# Designing a nanobody against a DUF1902 domain-containing protein

The target is a DUF1902 domain-containing protein from Rhodoferax sp.

Target sequence: MYRVGFPGWKIAARAGFPLHLRVAVHHDPEVDVYWATSTDLRGLVVEAKTMDALVNEVQCGIDTLLEDMFPSSAPIQPVTDLRIDRSVCAA

Starting nanobody, numbered sequentially along the chain: QVQLQESGGGLVQAGGSLRLSCAASGHTSSIKIVGWFRQAPGKEREFVGAIYLLSGRTSYADSVKDRFTISRDNAKNTVYLEMNNLKPEDTAVYYCAAMKNSIDYFGNEKLYDYWGQGTQVTVSS

The two are predicted to dock like this:
Amino acid sequence: MYRVGFPGWKIAARAGFPLHLRVAVHHDPEVDVYWATSTDLRGLVVEAKTMDALVNEVQCGIDTLLEDMFPSSAPIQPVTDLRIDRSVCAA
Amino acid sequence: QVQLQESGGGLVQAGGSLRLSCAASGHTSSIKIVGWFRQAPGKEREFVGAIYLLSGRTSYADSVKDRFTISRDNAKNTVYLEMNNLKPEDTAVYYCAAMKNSIDYFGNEKLYDYWGQGTQVTVSS
């Protein structure tokens, strides 16, 4: 399984190898907005009011960025790992 | 479908200020980011700045940082570009554009799903 951003990952993606993508989830308490980023897929910065909406925004953002990188290719759908930022869990 | 309409363009002297508006209509709940672009005669269109509609977080091109401010009024479905200390090189047609996904590649025009028709800003010396 290839991680998005690992050397050669674009070739593995075109060859149909399964891809892995890490996504970090954060919460901004001042505006009460959840947001998600990925060090594996730069440019993925999505926001939502709820975690359910955030998961949807993450999927849509990934699809958008990958379609931009792989125009005219079959859709690429990596396995996404969500990690919760510790700052989201208030004491 | 979302329609965007810019307004507030015009002629201003160098050092002056203008505020542009971008009014959105139609299915406005589908848009997440509004960006501002500008195109001077004979030049490629360039990114000016953008705002996340939900959080209000903004980003600006280096050339306008500290002079331009983007804000939004979600109740009116309107985004503003407040331009201060204007220079002749700011003369351009200014466009607003909207993105259905919240992606941090604000300068990539291909990611914007809807575009306004543009408003002329002319800064005289």

All structures and binding outcomes here are computed predictions, not measurements.

## The CDR2 and CDR3 loops

The first candidate, S102A/L111M, is predicted to leave the nanobody about as good a binder. The changes remove a hydroxyl and exchange one hydrophobic side chain for another, both in CDR3. Neither design has a reliable pose, so contacts cannot be compared. The starting design remains the current lead.

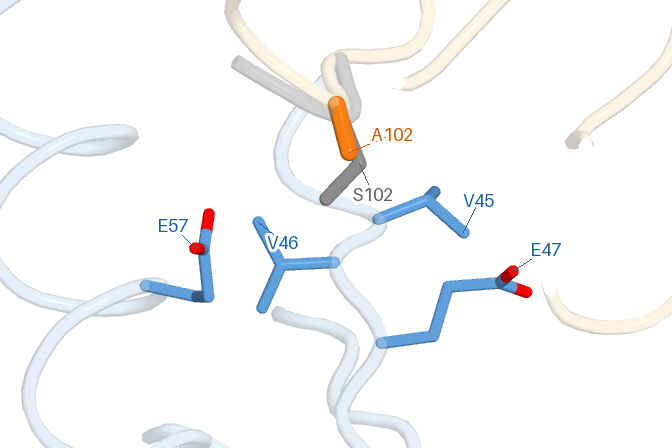
S102A near target Val45, Val46, Glu47 and Glu57, with the old side chain gray, the new one orange and target residues blue. In every panel, a dashed line is a polar contact in that particular model; the text follows the consensus of the predictions, so the two can differ.

With Y52D/L54V, the modelled interaction suffers. CDR2 trades an aromatic ring for a carboxylate and shortens a hydrophobic side chain. The pose is still uncertain, so no contact explains the decline, and both changes are dropped.

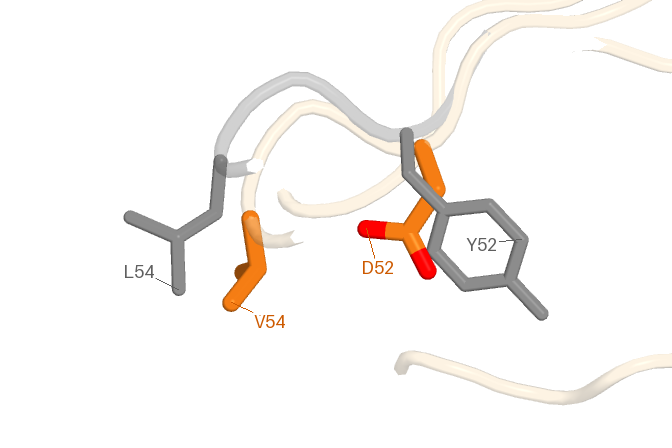
Y52D/L54V, with the old binder laid onto the new pose and no target residue close enough to draw.

With S55R/S102Y in place, the nanobody is expected to bind better. A defined pose emerges. In CDR2, Arg55 lies against target Asp28, Trp35 and Glu47, forming a salt bridge and a backbone hydrogen bond with Glu47. In CDR3, Tyr102 covers target Val45, Val46, Glu47 and Glu57 and hydrogen-bonds to the Glu47 backbone. The longer side chains plausibly hold this strand better than serines can, and the candidate becomes the current lead.

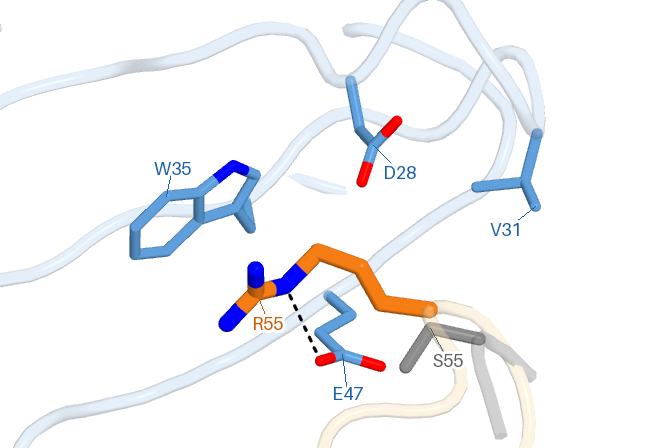
S55R beside target Asp28, Val31, Trp35 and Glu47.

## The target strand around Glu47

For L54R/R55I, the computation gives much weaker binding. In the current lead, Leu54 rests against target Val33, Glu47, Ala48 and Lys49. An arginine there could bring like charge near Lys49, while Ile55 cannot form the salt bridge to Glu47. The pose becomes unreliable, and either change may be responsible.

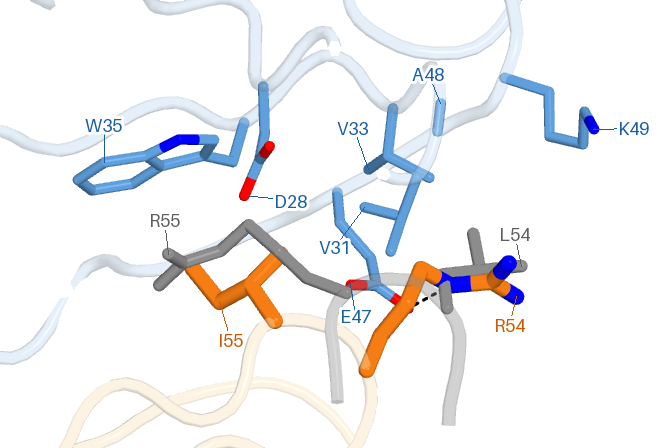
L54R/R55I among target Val33, Trp35, Glu47, Ala48 and Lys49.

Y102F/D104E underperforms the current lead in predicted binding. Phe102 still touches target Val46, Glu47 and Glu57, but loses Val45 and, lacking a hydroxyl, the hydrogen bond. Binder Glu104 keeps the aspartate's contact with target Gly43 and adds Val45. The missing hydrogen bond is a likely cost, though the two changes cannot be separated.

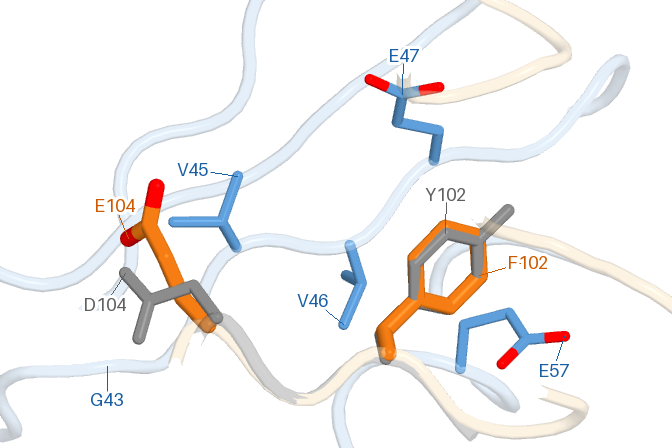
Y102F/D104E beside target Gly43, Val45, Val46, Glu47 and Glu57.

R55N/I103V makes the nanobody a far weaker binder in the model. Asparagine lacks both the reach and the charge that Arg55 offers target Glu47. In CDR3, valine trims the Ile103 side chain that meets Thr64 on a target helix. Either loss could explain why no dependable pose remains.

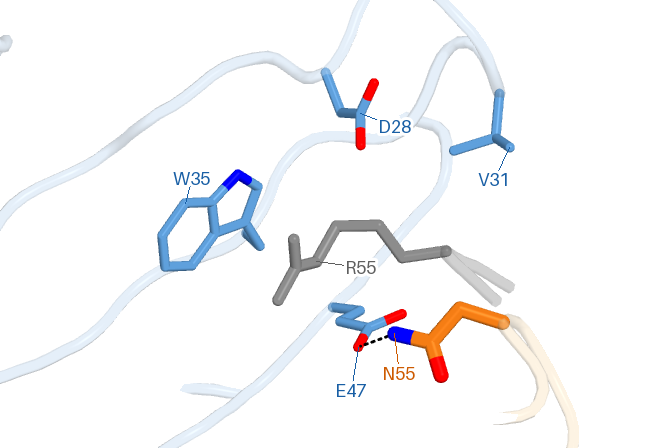
R55N beside target Asp28, Val31, Trp35 and Glu47.

The predicted interaction of Y52F/Y102S with the target weakens. Phe52 meets target Val45 and Glu47 just as Tyr52 does. Ser102 keeps the hydrogen bond to the Glu47 backbone but gives up the ring's packing, and new contacts from binder Tyr105 to target Gly43 and Leu65 do not make up the difference. Position 102 seems to benefit from both ring and hydroxyl. The pose survives with serine there, suggesting that Arg55 does much to establish it.

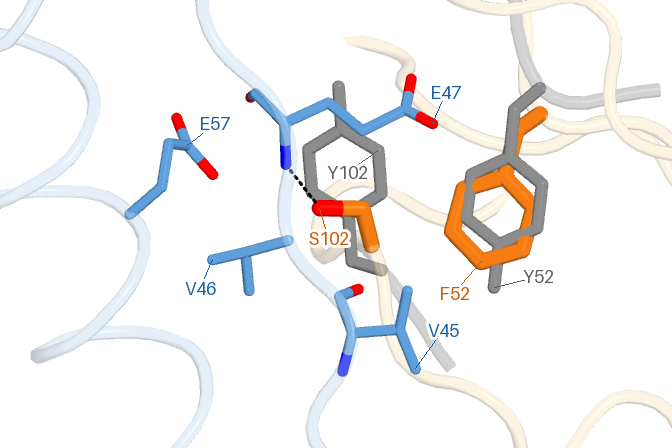
Y52F/Y102S beside target Val45, Val46, Glu47 and Glu57.

## CDR3 and the helical surface

Carrying Y52Q/I103V, the nanobody is expected to bind far worse. Glutamine replaces the ring that covers target Val45 and Glu47, and valine again shortens the side chain facing Thr64. Reduced packing at either site might account for the uncertain pose.

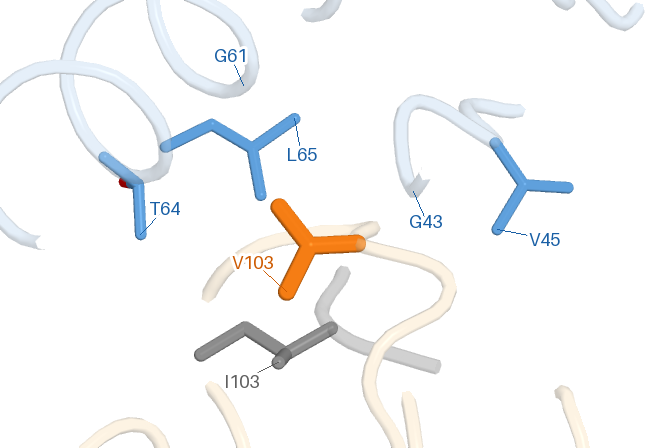
I103V near target Gly43, Val45, Gly61, Thr64 and Leu65.

Computed binding for Y105D/L111K is tighter. Neither original CDR3 residue makes a consistent contact in the current lead, and Asp105 makes none either. Lys111, however, forms a salt bridge with Asp68 on the target helix, which a leucine cannot do. That bridge is the likelier source of the gain, although Asp105 may act indirectly. Both changes pass into the new current lead.

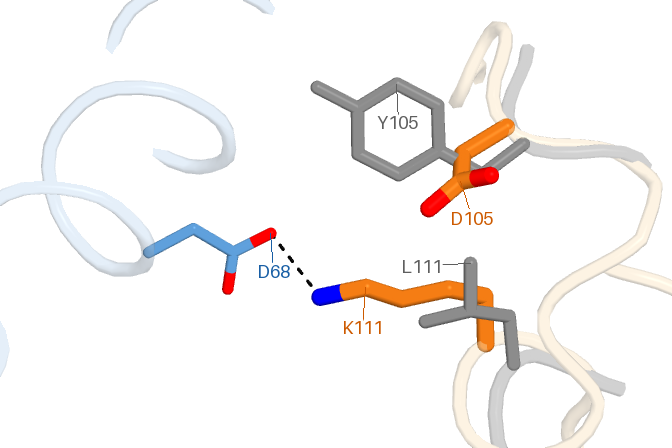
Y105D/L111K with target Asp68.

## The loops facing the strand and Glu57

Y52F/L54I falls far below the current lead in predicted binding. The pose is no longer reliable. Since Phe52 keeps its contacts in an earlier candidate, suspicion falls on Ile54, whose branch close to the backbone may fit poorly where leucine meets target Val33, Glu47, Ala48 and Lys49.

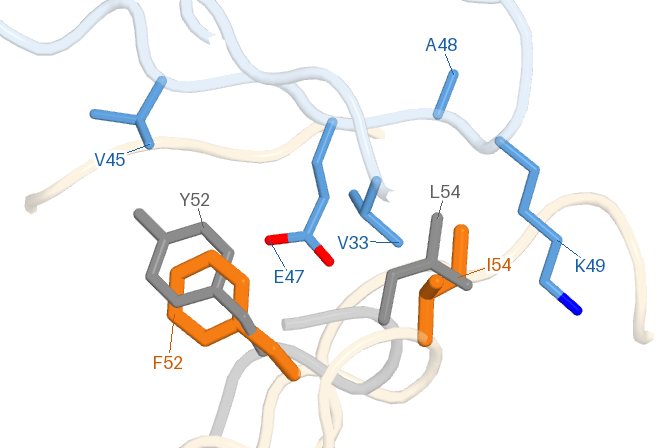
Y52F/L54I beside target Val33, Val45, Glu47, Ala48 and Lys49.

K32V/Y102F is modelled as a much weaker binder. Lys32, in CDR1, forms a salt bridge with target Glu57, which valine cannot replace, and Phe102 again lacks the hydroxyl. Phe102 is compatible with a defined pose in Y102F/D104E, so the absence of one here suggests that the lysine matters.

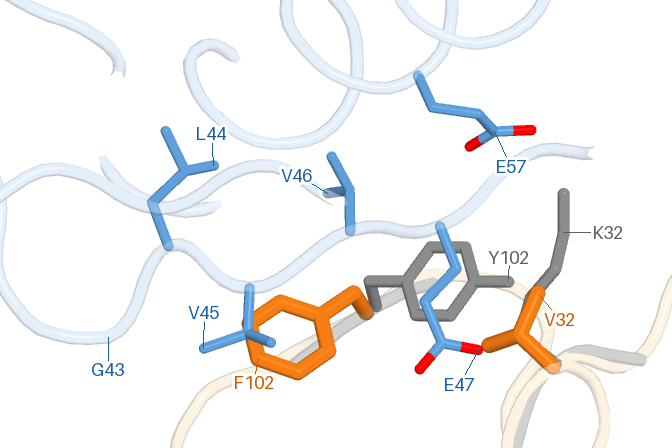
K32V/Y102F laid onto the earlier design's pose, near target Val45, Val46, Glu47 and Glu57.

With Y52K/I103Y, the computed interaction suffers badly. A flexible, charged chain replaces the binder's ring over target Val45 and Glu47, while a ring replaces the isoleucine at Thr64. No trustworthy pose remains to show which is at fault, but Gln52 and Lys52 both fit the idea that this position needs its aromatic surface.

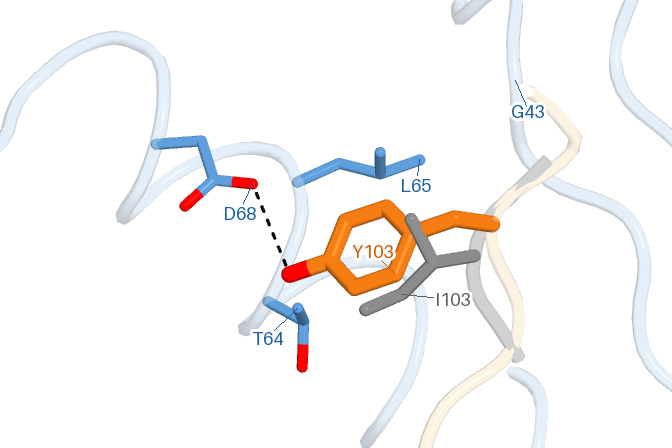
I103Y near target Gly43, Thr64, Leu65 and Asp68.

With K32H/Y102F in place, the nanobody is predicted to bind much worse. Histidine is shorter than lysine and mostly uncharged at neutral pH, making it a poor partner for target Glu57. As with Val32, giving up that charge together with the Tyr102 hydroxyl leaves the pose unresolved.

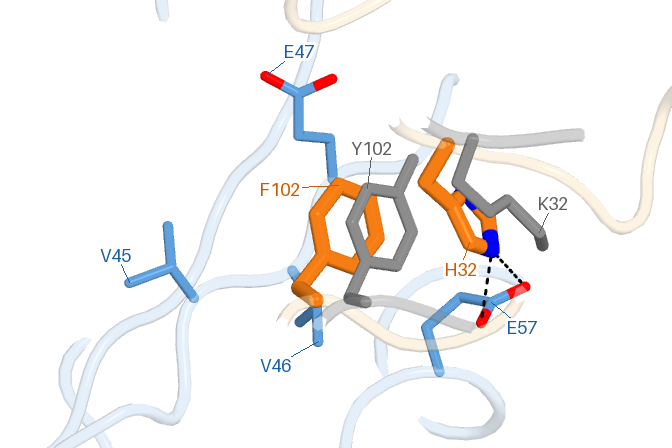
K32H/Y102F near target Val45, Val46, Glu47 and Glu57.

The calculation for L54M/Y102R gives far weaker binding. Methionine is hydrophobic but lacks the branched shape that Leu54 sets against target Val33 and Ala48. Arg102 offers charge near Glu47 and Glu57, but removes the ring over Val45 and Val46. The pose is uncertain, so nearby acidic residues appear not to guarantee a benefit from positive charge.

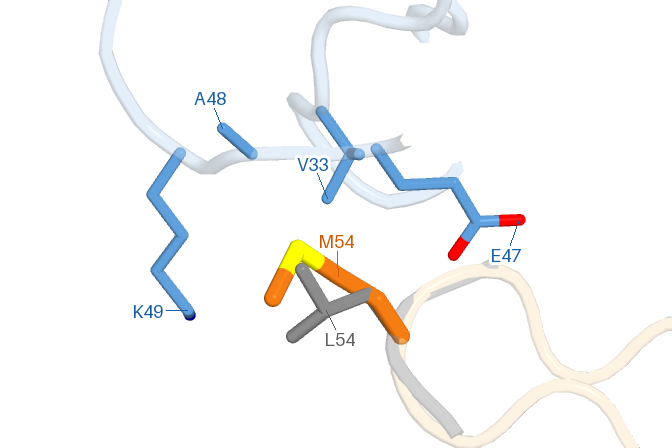
L54M beside target Val33, Glu47, Ala48 and Lys49.

R55N/Y102N trails the current lead by a wide margin in modelled binding. There, Arg55 touches target Asp28, Val33 and Trp35 and joins Tyr102 in bonding to Glu47. Asparagines can form hydrogen bonds, but probably supply too little surface and no charge for the salt bridge. The model finds no convincing pose.

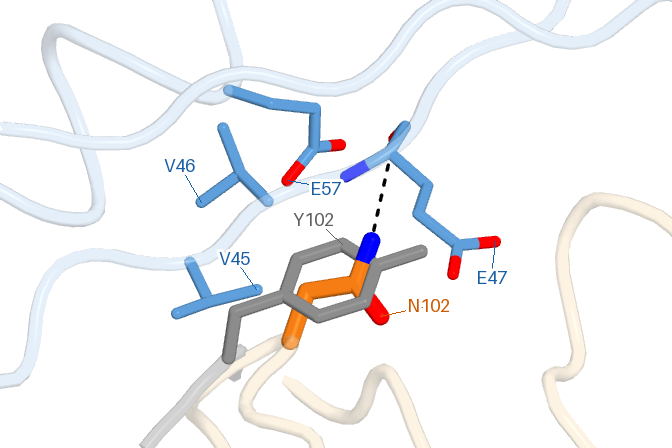
Y102N beside target Val45, Val46, Glu47 and Glu57.

## CDR3 and the helix around Asp68

Y102K/K111H leaves the nanobody a far weaker predicted binder. Lys102 has neither ring nor hydroxyl for the target strand, and His111 is unlikely to sustain the salt bridge to Asp68. Two points of attachment are disturbed at once, and the pose cannot be assigned with confidence.

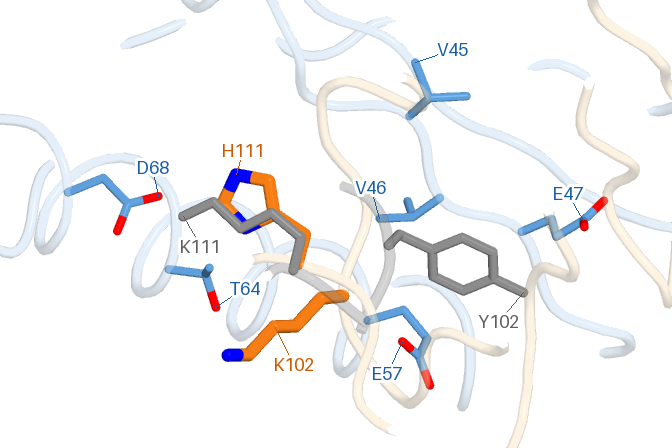
Y102K/K111H near target Val45, Val46, Glu47, Glu57, Thr64 and Asp68.

With I103W/K111R, the predicted interaction benefits greatly. Where Ile103 touches only target Thr64, Trp103 spreads across Thr64, Leu65 and Asp68. Arg111 preserves the salt bridge to Asp68, while binder Tyr102 loses its contact with Glu57. The broad indole ring plausibly supplies much of the gain by covering more of the helix, though arginine may contribute too. Both changes are kept.

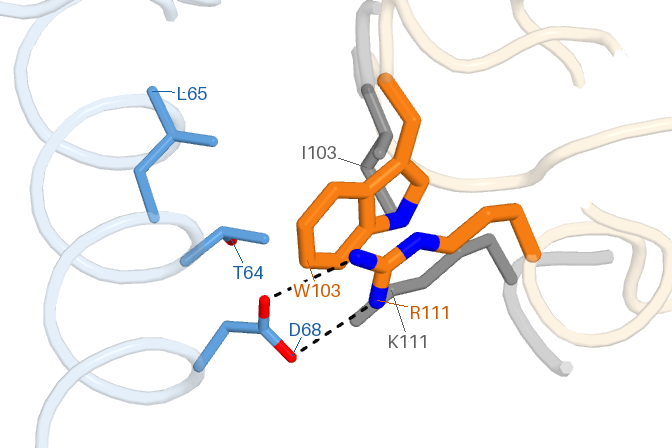
I103W/K111R against target Thr64, Leu65 and Asp68.

## The whole interface

This last candidate is the best overall. It carries S55R/S102Y/I103W/Y105D/L111R, has a confidently modelled interface and is predicted to bind far better than the starting nanobody.

Final sequence: QVQLQESGGGLVQAGGSLRLSCAASGHTSSIKIVGWFRQAPGKEREFVGAIYLLRGRTSYADSVKDRFTISRDNAKNTVYLEMNNLKPEDTAVYYCAAMKNYWDDFGNEKRYDYWGQGTQVTVSS

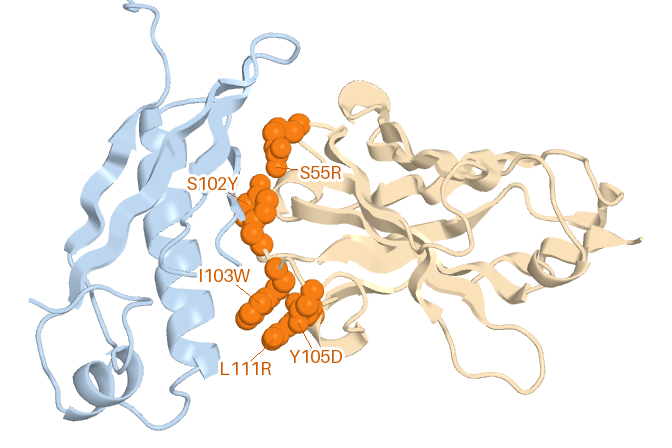
The final complex, with the target pale blue, the binder pale orange and the side chains that differ from the start as orange spheres.

The predictions favor a binder that holds both the strand around target Glu47 and the helical surface carrying Thr64, Leu65 and Asp68. On the strand, they favor an aromatic ring at binder position 52, leucine at 54, arginine at 55 and tyrosine at 102. All four pack against Glu47 and hydrogen bonds from the latter three secure it. On the helix, they favor a large aromatic side chain, tryptophan, at 103. Binder Asn101 and Asp104 add contacts with target Thr64 and Gly43.

Positive charge is favored where it pairs with a particular target carboxylate: Lys32 with Glu57, Arg55 with Glu47, and arginine or lysine at 111 with Asp68. The predictions disfavor neutralizing those positions, putting charge at the packing positions 52, 54 and 102, reshaping Leu54, shortening the side chain at 103, or removing the ring or hydroxyl of Tyr102. Because every candidate pairs two changes, these preferences for individual positions remain inferences.